Mutating a minibinder against an ASCH domain-containing protein

The surface that this 67-residue minibinder covers on its target, an ASCH domain-containing protein, is assembled from strands, helices and the loops between them. It mixes aromatic and aliphatic side chains with basic and acidic ones.

Target sequence: MNRVSLIAEPLLDHTPGKDRPRPMTGPPPRVHELHLYRRYFGLVAAGRKTIEGRVKYPRLAGLVAGDVIRFRTKGTEETVDVRVARVGEYPSFEALLDGEGPENVNPTASRAQQLAQIREIHGPEKEALGVLAIGIELPVP

Starting binder: MKKQLDKLFEKLEDDFIFYYFAKKNGKISIKEVKKKFKDGDDAKDYLKKNDKARKAFIDYVQENYSV

Predicted structure:
Amino acid sequence: MNRVSLIAEPLLDHTPGKDRPRPMTGPPPRVHELHLYRRYFGLVAAGRKTIEGRVKYPRLAGLVAGDVIRFRTKGTEETVDVRVARVGEYPSFEALLDGEGPENVNPTASRAQQLAQIREIHGPEKEALGVLAIGIELPVP
Amino acid sequence: MKKQLDKLFEKLEDDFIFYYFAKKNGKISIKEVKKKFKDGDDAKDYLKKNDKARKAFIDYVQENYSV
Repeated sequence: MNRVSLIAEPLLDHTPGKDRPRPMTGPPPRVHELHLYRRYFGLVAAGRKTIEGRVKYPRLAGLVAGDVIRFRTKGTEETVDVRVARVGEYPSFEALLDGEGPENVNPTASRAQQLAQIREIHGPEKEALGVLAIGIELPVP
Repeated sequence: MKKQLDKLFEKLEDDFIFYYFAKKNGKISIKEVKKKFKDGDDAKDYLKKNDKARKAFIDYVQENYSV
């Protein structure tokens, strides 16, 4: 027996885990301008990189679902805007990759390759601040 | 810090280093940065020799490097 009017519970509760709350009211969405490596630029623009990982620096404290990230690559005026679908917090990048799936962070590298690259850039001291998994989606064309 | 810097240089393009100097210093275009540094090795050498600049660069990379 199927319900004619399915509860929108999956739509209302599709955000898993310990995500930051989606704002119900308040100020309009913010635009955050972030640098993105050229190799990731194509993956984001194609919708293949759906998780952006960052150390939880204080300047990201205001980042919430509904915000826009304007990614900019070096040396160009080219940008790509993405909508923040959710913001998850993890104690480490290793936990982030296991929780979000390494293919969603970088579909061109294995988990081990991604961790090695992360450890070469981010010292364990900075990672101790915690990390953010930012679910990103392309806006309507 | 120098060990970490060497590893970063293996991963980063010279253009990123020039971009850093242009953005961090505010008024300097990438073209002007390239006039100030003969090449990427010159800019890298400056970062190796200047402890304050090196620390600021590493902090910048860590804060701005996407995963």

All structures and binding outcomes here are computed, not measured. Each design is made from, and compared with, the best sequence so far, called the template. The first template is the starting binder, which has no reliable predicted position on the target.

1. Under Q62M, predicted affinity for the target goes down. In the binder's fifth helix, this trades a polar amide for a flexible, hydrophobic thioether. Neither version docks reliably, so there are no contacts to explain the drop.

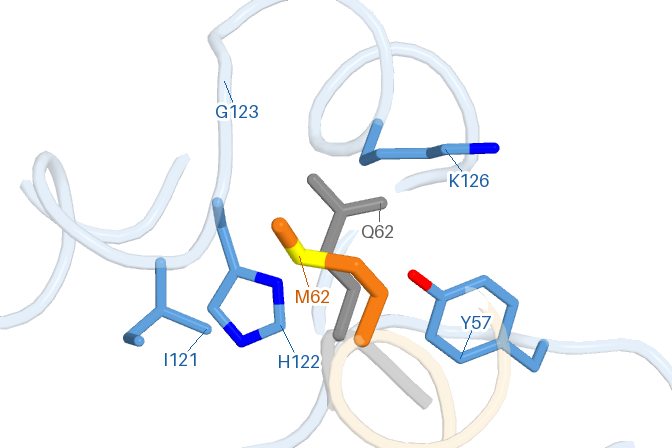
Q62M, with the old side chain in gray, the new one in orange, and target residues including Tyr57, Ile121 and His122 in blue. In every panel, a dashed line is a polar contact in that particular model; a bond that most other predictions lack is treated as absent in the text.

2. S66D is predicted to weaken binding. Binder Ser66 is the next-to-last residue, in the C-terminal loop, and aspartate adds both size and negative charge there. The binder's placement stays uncertain, so I can't say which property matters.

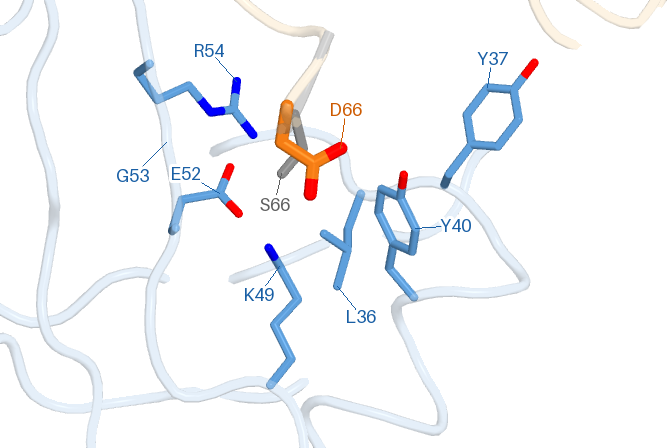
S66D, with target Tyr40, Lys49, Glu52 and Arg54.

3. When F16L/Y19W/S66V is modeled, the complex is destabilized. The binder's second helix loses one aromatic ring and has another enlarged, while the tail gains a branched hydrophobic residue. There is still no dependable pose, and the three effects can't be separated.

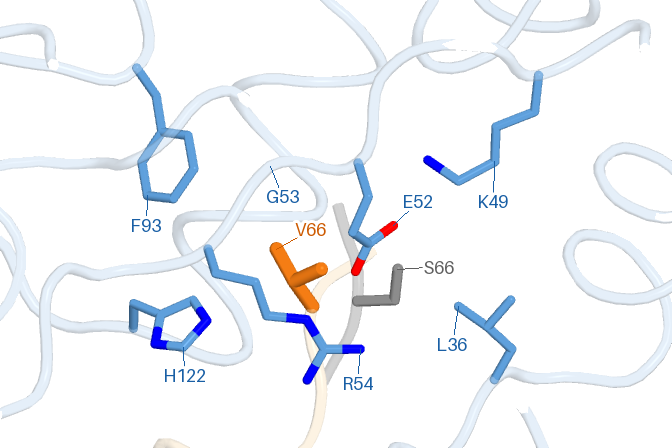
S66V, with target Leu36, Glu52, Gly53 and Phe93.

4. When introduced into this binder, S66Y/V67Y impairs predicted binding. Two large phenolic side chains now end the chain. They could in principle both pack and hydrogen bond, but no clear binding mode emerges, and the starting sequence remains the template.

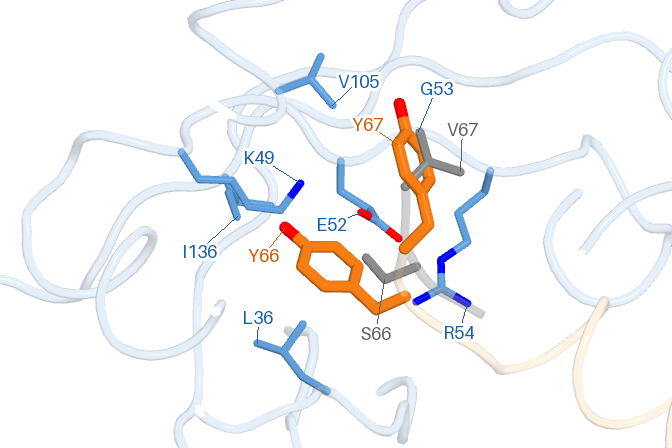
S66Y/V67Y, with target Lys49, Glu52, Arg54 and Val105.

5. Under S66G, computed affinity goes up. The binder now takes a defined position, with Gly66 lying lightly against target Tyr37, Tyr40, Glu52, Gly53, Arg54 and His122. Since glycine makes so little contact itself, I infer that it lets the tail fit a tight space or bend in a way other residues resist. That agrees with the designs carrying aspartate, valine or tyrosine here. S66G is carried forward.

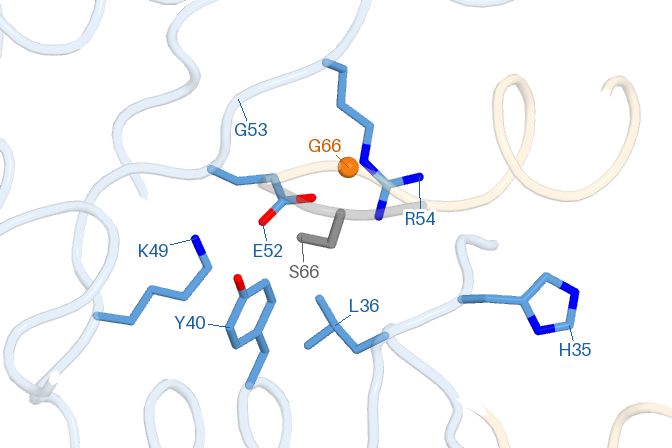
S66G, with target Tyr40, Glu52, Gly53 and Arg54.

6. Y19E weakens modeled binding. Tyr19, in the binder's second helix, rests on target His35, which glutamate only grazes. Binder Tyr60 also loses its hydrogen bond to His35, and binder Asn64 stops packing against it. The aromatic ring probably supports a group of contacts around this histidine, and the template keeps it.

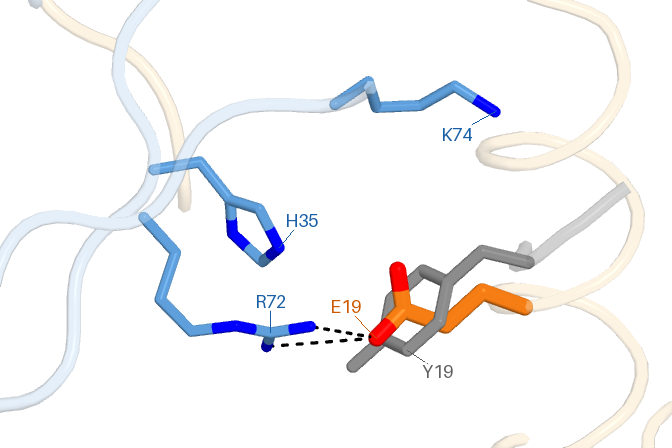
Y19E, with target His35, Arg72 and Lys74.

7. When F16Y is modeled, the complex is less stable. Binder Phe16, also in the second helix, lies against target Lys74. Tyrosine adds only a hydroxyl, yet the binder can no longer be placed reliably. The longer side chain may not fit, though no trustworthy contacts remain to show it.

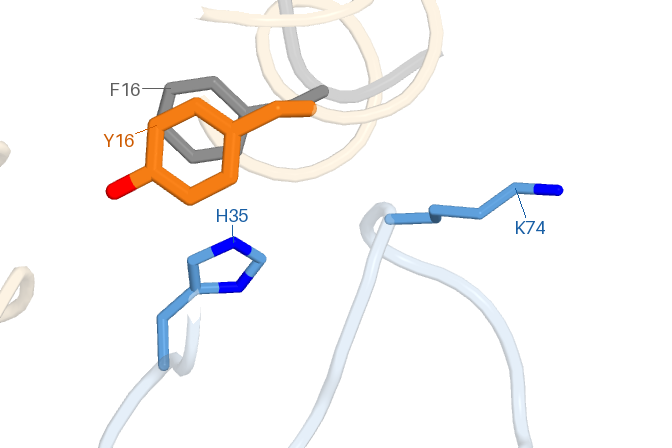
F16Y, with target His35 and Lys74.

8. Introduced into the template, Q4F impairs predicted binding. Gln4, in the binder's first helix, packs against target Ile121 and hydrogen bonds to its backbone. With phenylalanine, the docking becomes uncertain. The ring cannot form that bond, but its rigid bulk could just as well be the problem.

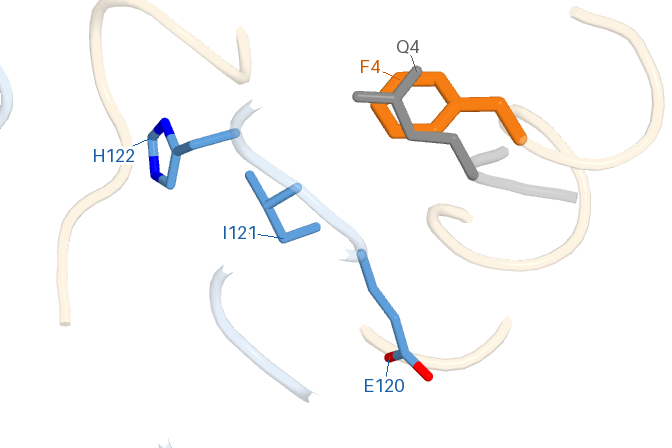
Q4F, with target Glu120, Ile121 and His122.

9. Under L8Y, expected affinity falls. Binder Leu8 sits one helical turn from Gln4 and also leans on target Ile121, an ordinary pairing of aliphatic side chains. Tyrosine leaves the binder without a well-defined pose, perhaps because a larger, polar-tipped ring fits this spot poorly. The template still carries only S66G.

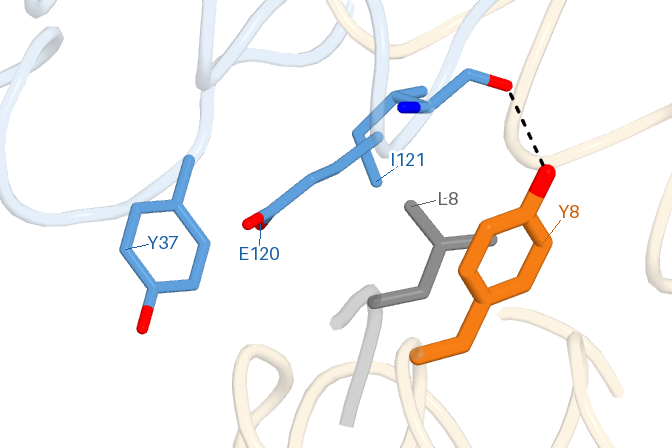
L8Y, with target Tyr37, Glu120 and Ile121.

10. F16D greatly improves predicted binding. Where phenylalanine simply rests against target Lys74, aspartate hydrogen bonds to the backbone of Lys74 and Gly75. Loops often expose backbone NH groups, and a short carboxylate is a good acceptor for them, which likely explains the gain. Elsewhere, binder Lys11 picks up a hydrogen bond to target Tyr40. F16D joins S66G in the template.

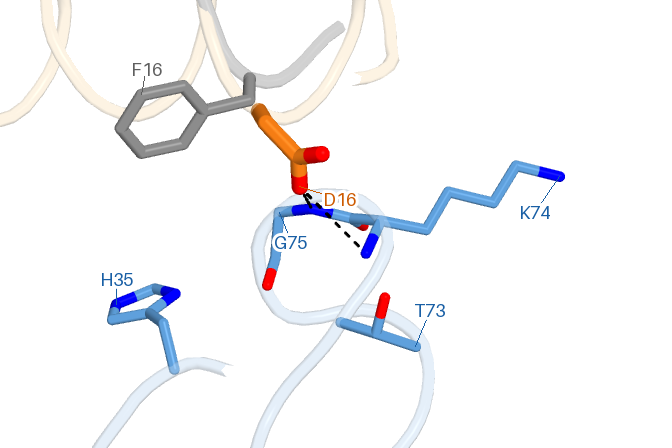
F16D, with target Thr73, Lys74 and Gly75.

11. When K11R/D16E/V67I is modeled, the complex is strongly destabilized. Binder Glu16, one methylene longer than aspartate, touches target Lys74 but loses the hydrogen bonds to the loop backbone, and binder Tyr19 comes off target Thr76. In the first helix, Arg11 keeps lysine's contacts with target Tyr37, Tyr40 and Ile121 and adds a hydrogen bond to Gln117, but approaches the positive Arg39. At the binder's C-terminus, Ile67 retains valine's packing on target Gly53, Phe93 and Ile118 and reaches Val105, while one backbone hydrogen bond switches from target Lys49 to Tyr40. I suspect the lost loop bonds most, although no mutation is isolated. The template is unchanged.

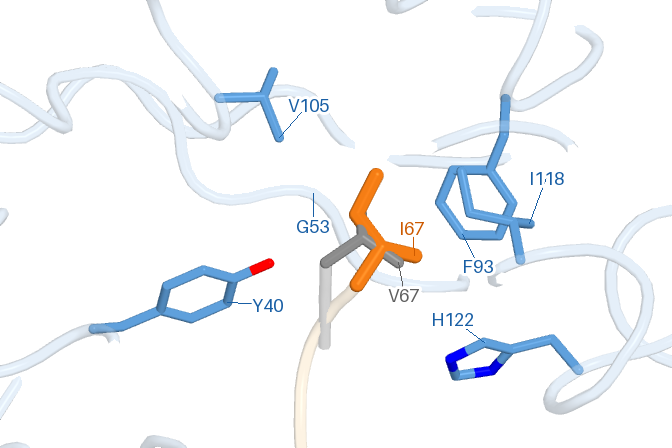
V67I, with target Tyr40, Phe93, Val105 and Ile118.

12. When introduced into this binder, K11R/E13Y improves computed binding. Arg11 gives up lysine's hydrogen bond to target Tyr40, but forms a salt bridge with Glu120, a hydrogen bond to the Gln117 backbone and a main-chain bond with Arg38, despite sitting near Arg39. In the binder loop just after the first helix, Tyr13 loses glutamate's salt bridge to target Arg38 and packs against both Arg38 and Lys74, whose long side chains suit an aromatic face. Binder Gln4 gains a hydrogen bond to the target's Glu120 backbone, and binder Val61 and Val67 settle against target Tyr37 and Tyr40, respectively. Both mutations are kept, and the credit belongs to the pair.

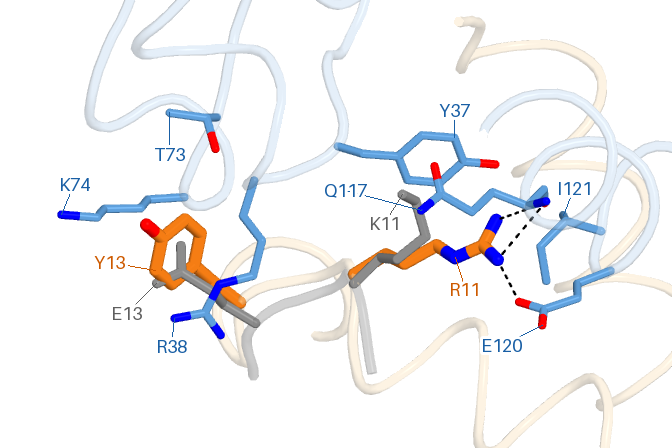
K11R/E13Y, with target Arg38, Lys74, Gln117 and Glu120.

13. Under Q4L/K7A/D15E, predicted affinity rises. Binder Leu4 packs against target Ile121 without glutamine's hydrogen bonds, so those appear dispensable, and shape becomes the likelier trouble with Q4F. In the same helix, Ala7 only brushes target Glu120 and Ile121, whereas lysine packs against Glu120. In the second helix, Glu15 behaves like the aspartate it replaces, touching target Lys74 close to the negative Glu77. Binder Glu10 now sits near the like-charged target Glu120, and Arg11 loses its packing on target Gln117. These contacts don't readily explain the gain. All three mutations enter the template.

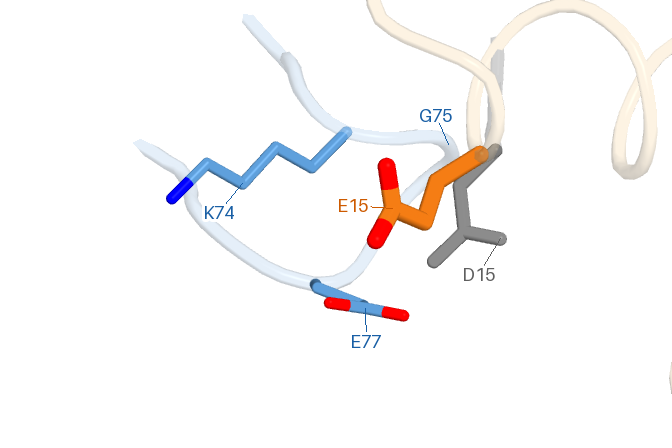
D15E, with target Lys74, Gly75 and Glu77.

14. R11F is expected to weaken binding. Phenylalanine preserves the packing on target Tyr37, Arg39 and Ile121 and the main-chain bond with Arg38, but cannot make the salt bridge to Glu120 or the hydrogen bond to Gln117. It does pack against Gln117 and removes the repulsion with Arg39. Binder Glu10 also moves clear of target Glu120, and binder Tyr65 gains a hydrogen bond to target His35. Arginine's polar contacts seem to outweigh all of this, and Arg11 stays.

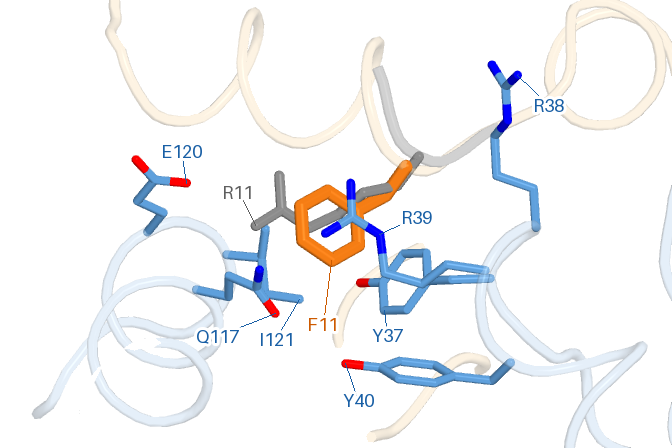
R11F, with target Tyr37, Arg39, Gln117 and Glu120.

15. When R11T/D16N/G66V is modeled, the complex is severely destabilized. No reliable pose survives, so only the template's contacts offer clues. Threonine lacks the reach and charge to pair with target Glu120, asparagine removes the charge facing the target's Lys74 loop, and valine adds bulk where glycine slips past target Glu52 and Gly53. Any of these could contribute, and none is kept.

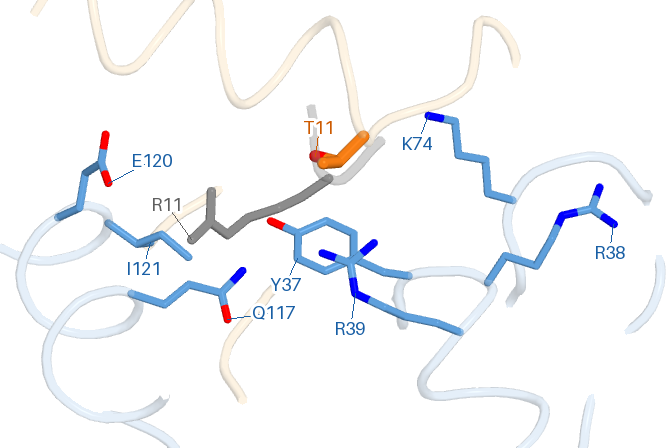
R11T, with target Tyr37, Arg38, Glu120 and Ile121.

16. Introduced together, L12V/D16S/V67H greatly impairs predicted binding. In the binder's loop, Val12 keeps leucine's contact with target Tyr37 and adds a backbone hydrogen bond to Arg38. Binder Ser16 bonds to the backbone of target Thr73 in place of Lys74 and Gly75. Binder His67 retains the terminal backbone bonds, trades packing on target Gly53 for Ile121, and hydrogen bonds to His122. Binder Tyr60 and Gln62 also gain hydrogen bonds, to target His35 and His122 respectively. Extra bonds are evidently no guarantee: losing aspartate's hold on the loop, or placing a polar ring among hydrophobic residues, may cost more. The template stands.

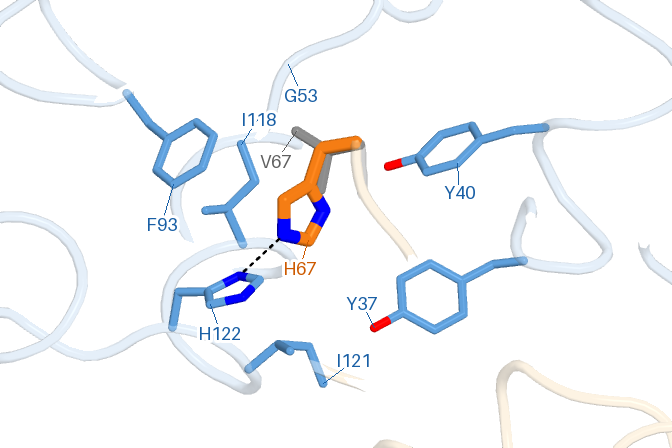
V67H, with target Tyr40, Phe93, Ile118 and His122.

The best design overall is number 13, which carries Q4L/K7A/K11R/E13Y/D15E/F16D/S66G. It has a confidently modeled interface and is predicted to bind far better than the starting binder.

Final binder: MKKLLDALFERLYDEDIFYYFAKKNGKISIKEVKKKFKDGDDAKDYLKKNDKARKAFIDYVQENYGV

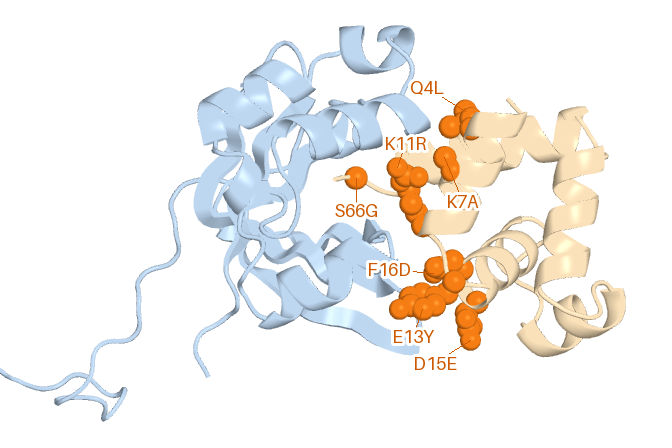
The whole final complex, with the target in pale blue, the binder in pale orange, and side chains that differ from the start as orange spheres.

For this target, the predictions most clearly favor glycine at binder position 66 and aspartate at 16, each supported by a single mutation. Asp16 holds the backbone of target Lys74 and Gly75. Gly66 appears to let the tail lie along the target's strands, where binder Asn64 and Val67 form main-chain bonds with target His35 and Gly53, and Val67 nestles against Tyr40, Phe93 and Ile118.

They also favor an aromatic ring at binder position 19 against target His35, leucine at 8 against Tyr37 and Ile121, and arginine at 11 reaching Glu120. Binder Leu4, Ala7, Tyr13 and Glu15 are supported only as parts of combinations. The models argue against any of the side chains tried at 66, aromatic rings at 4, 8, 11 or 16, and glutamate at 19. Every design that replaces Asp16 is predicted to bind far worse, even with glutamate or asparagine, though each of those carries other mutations too.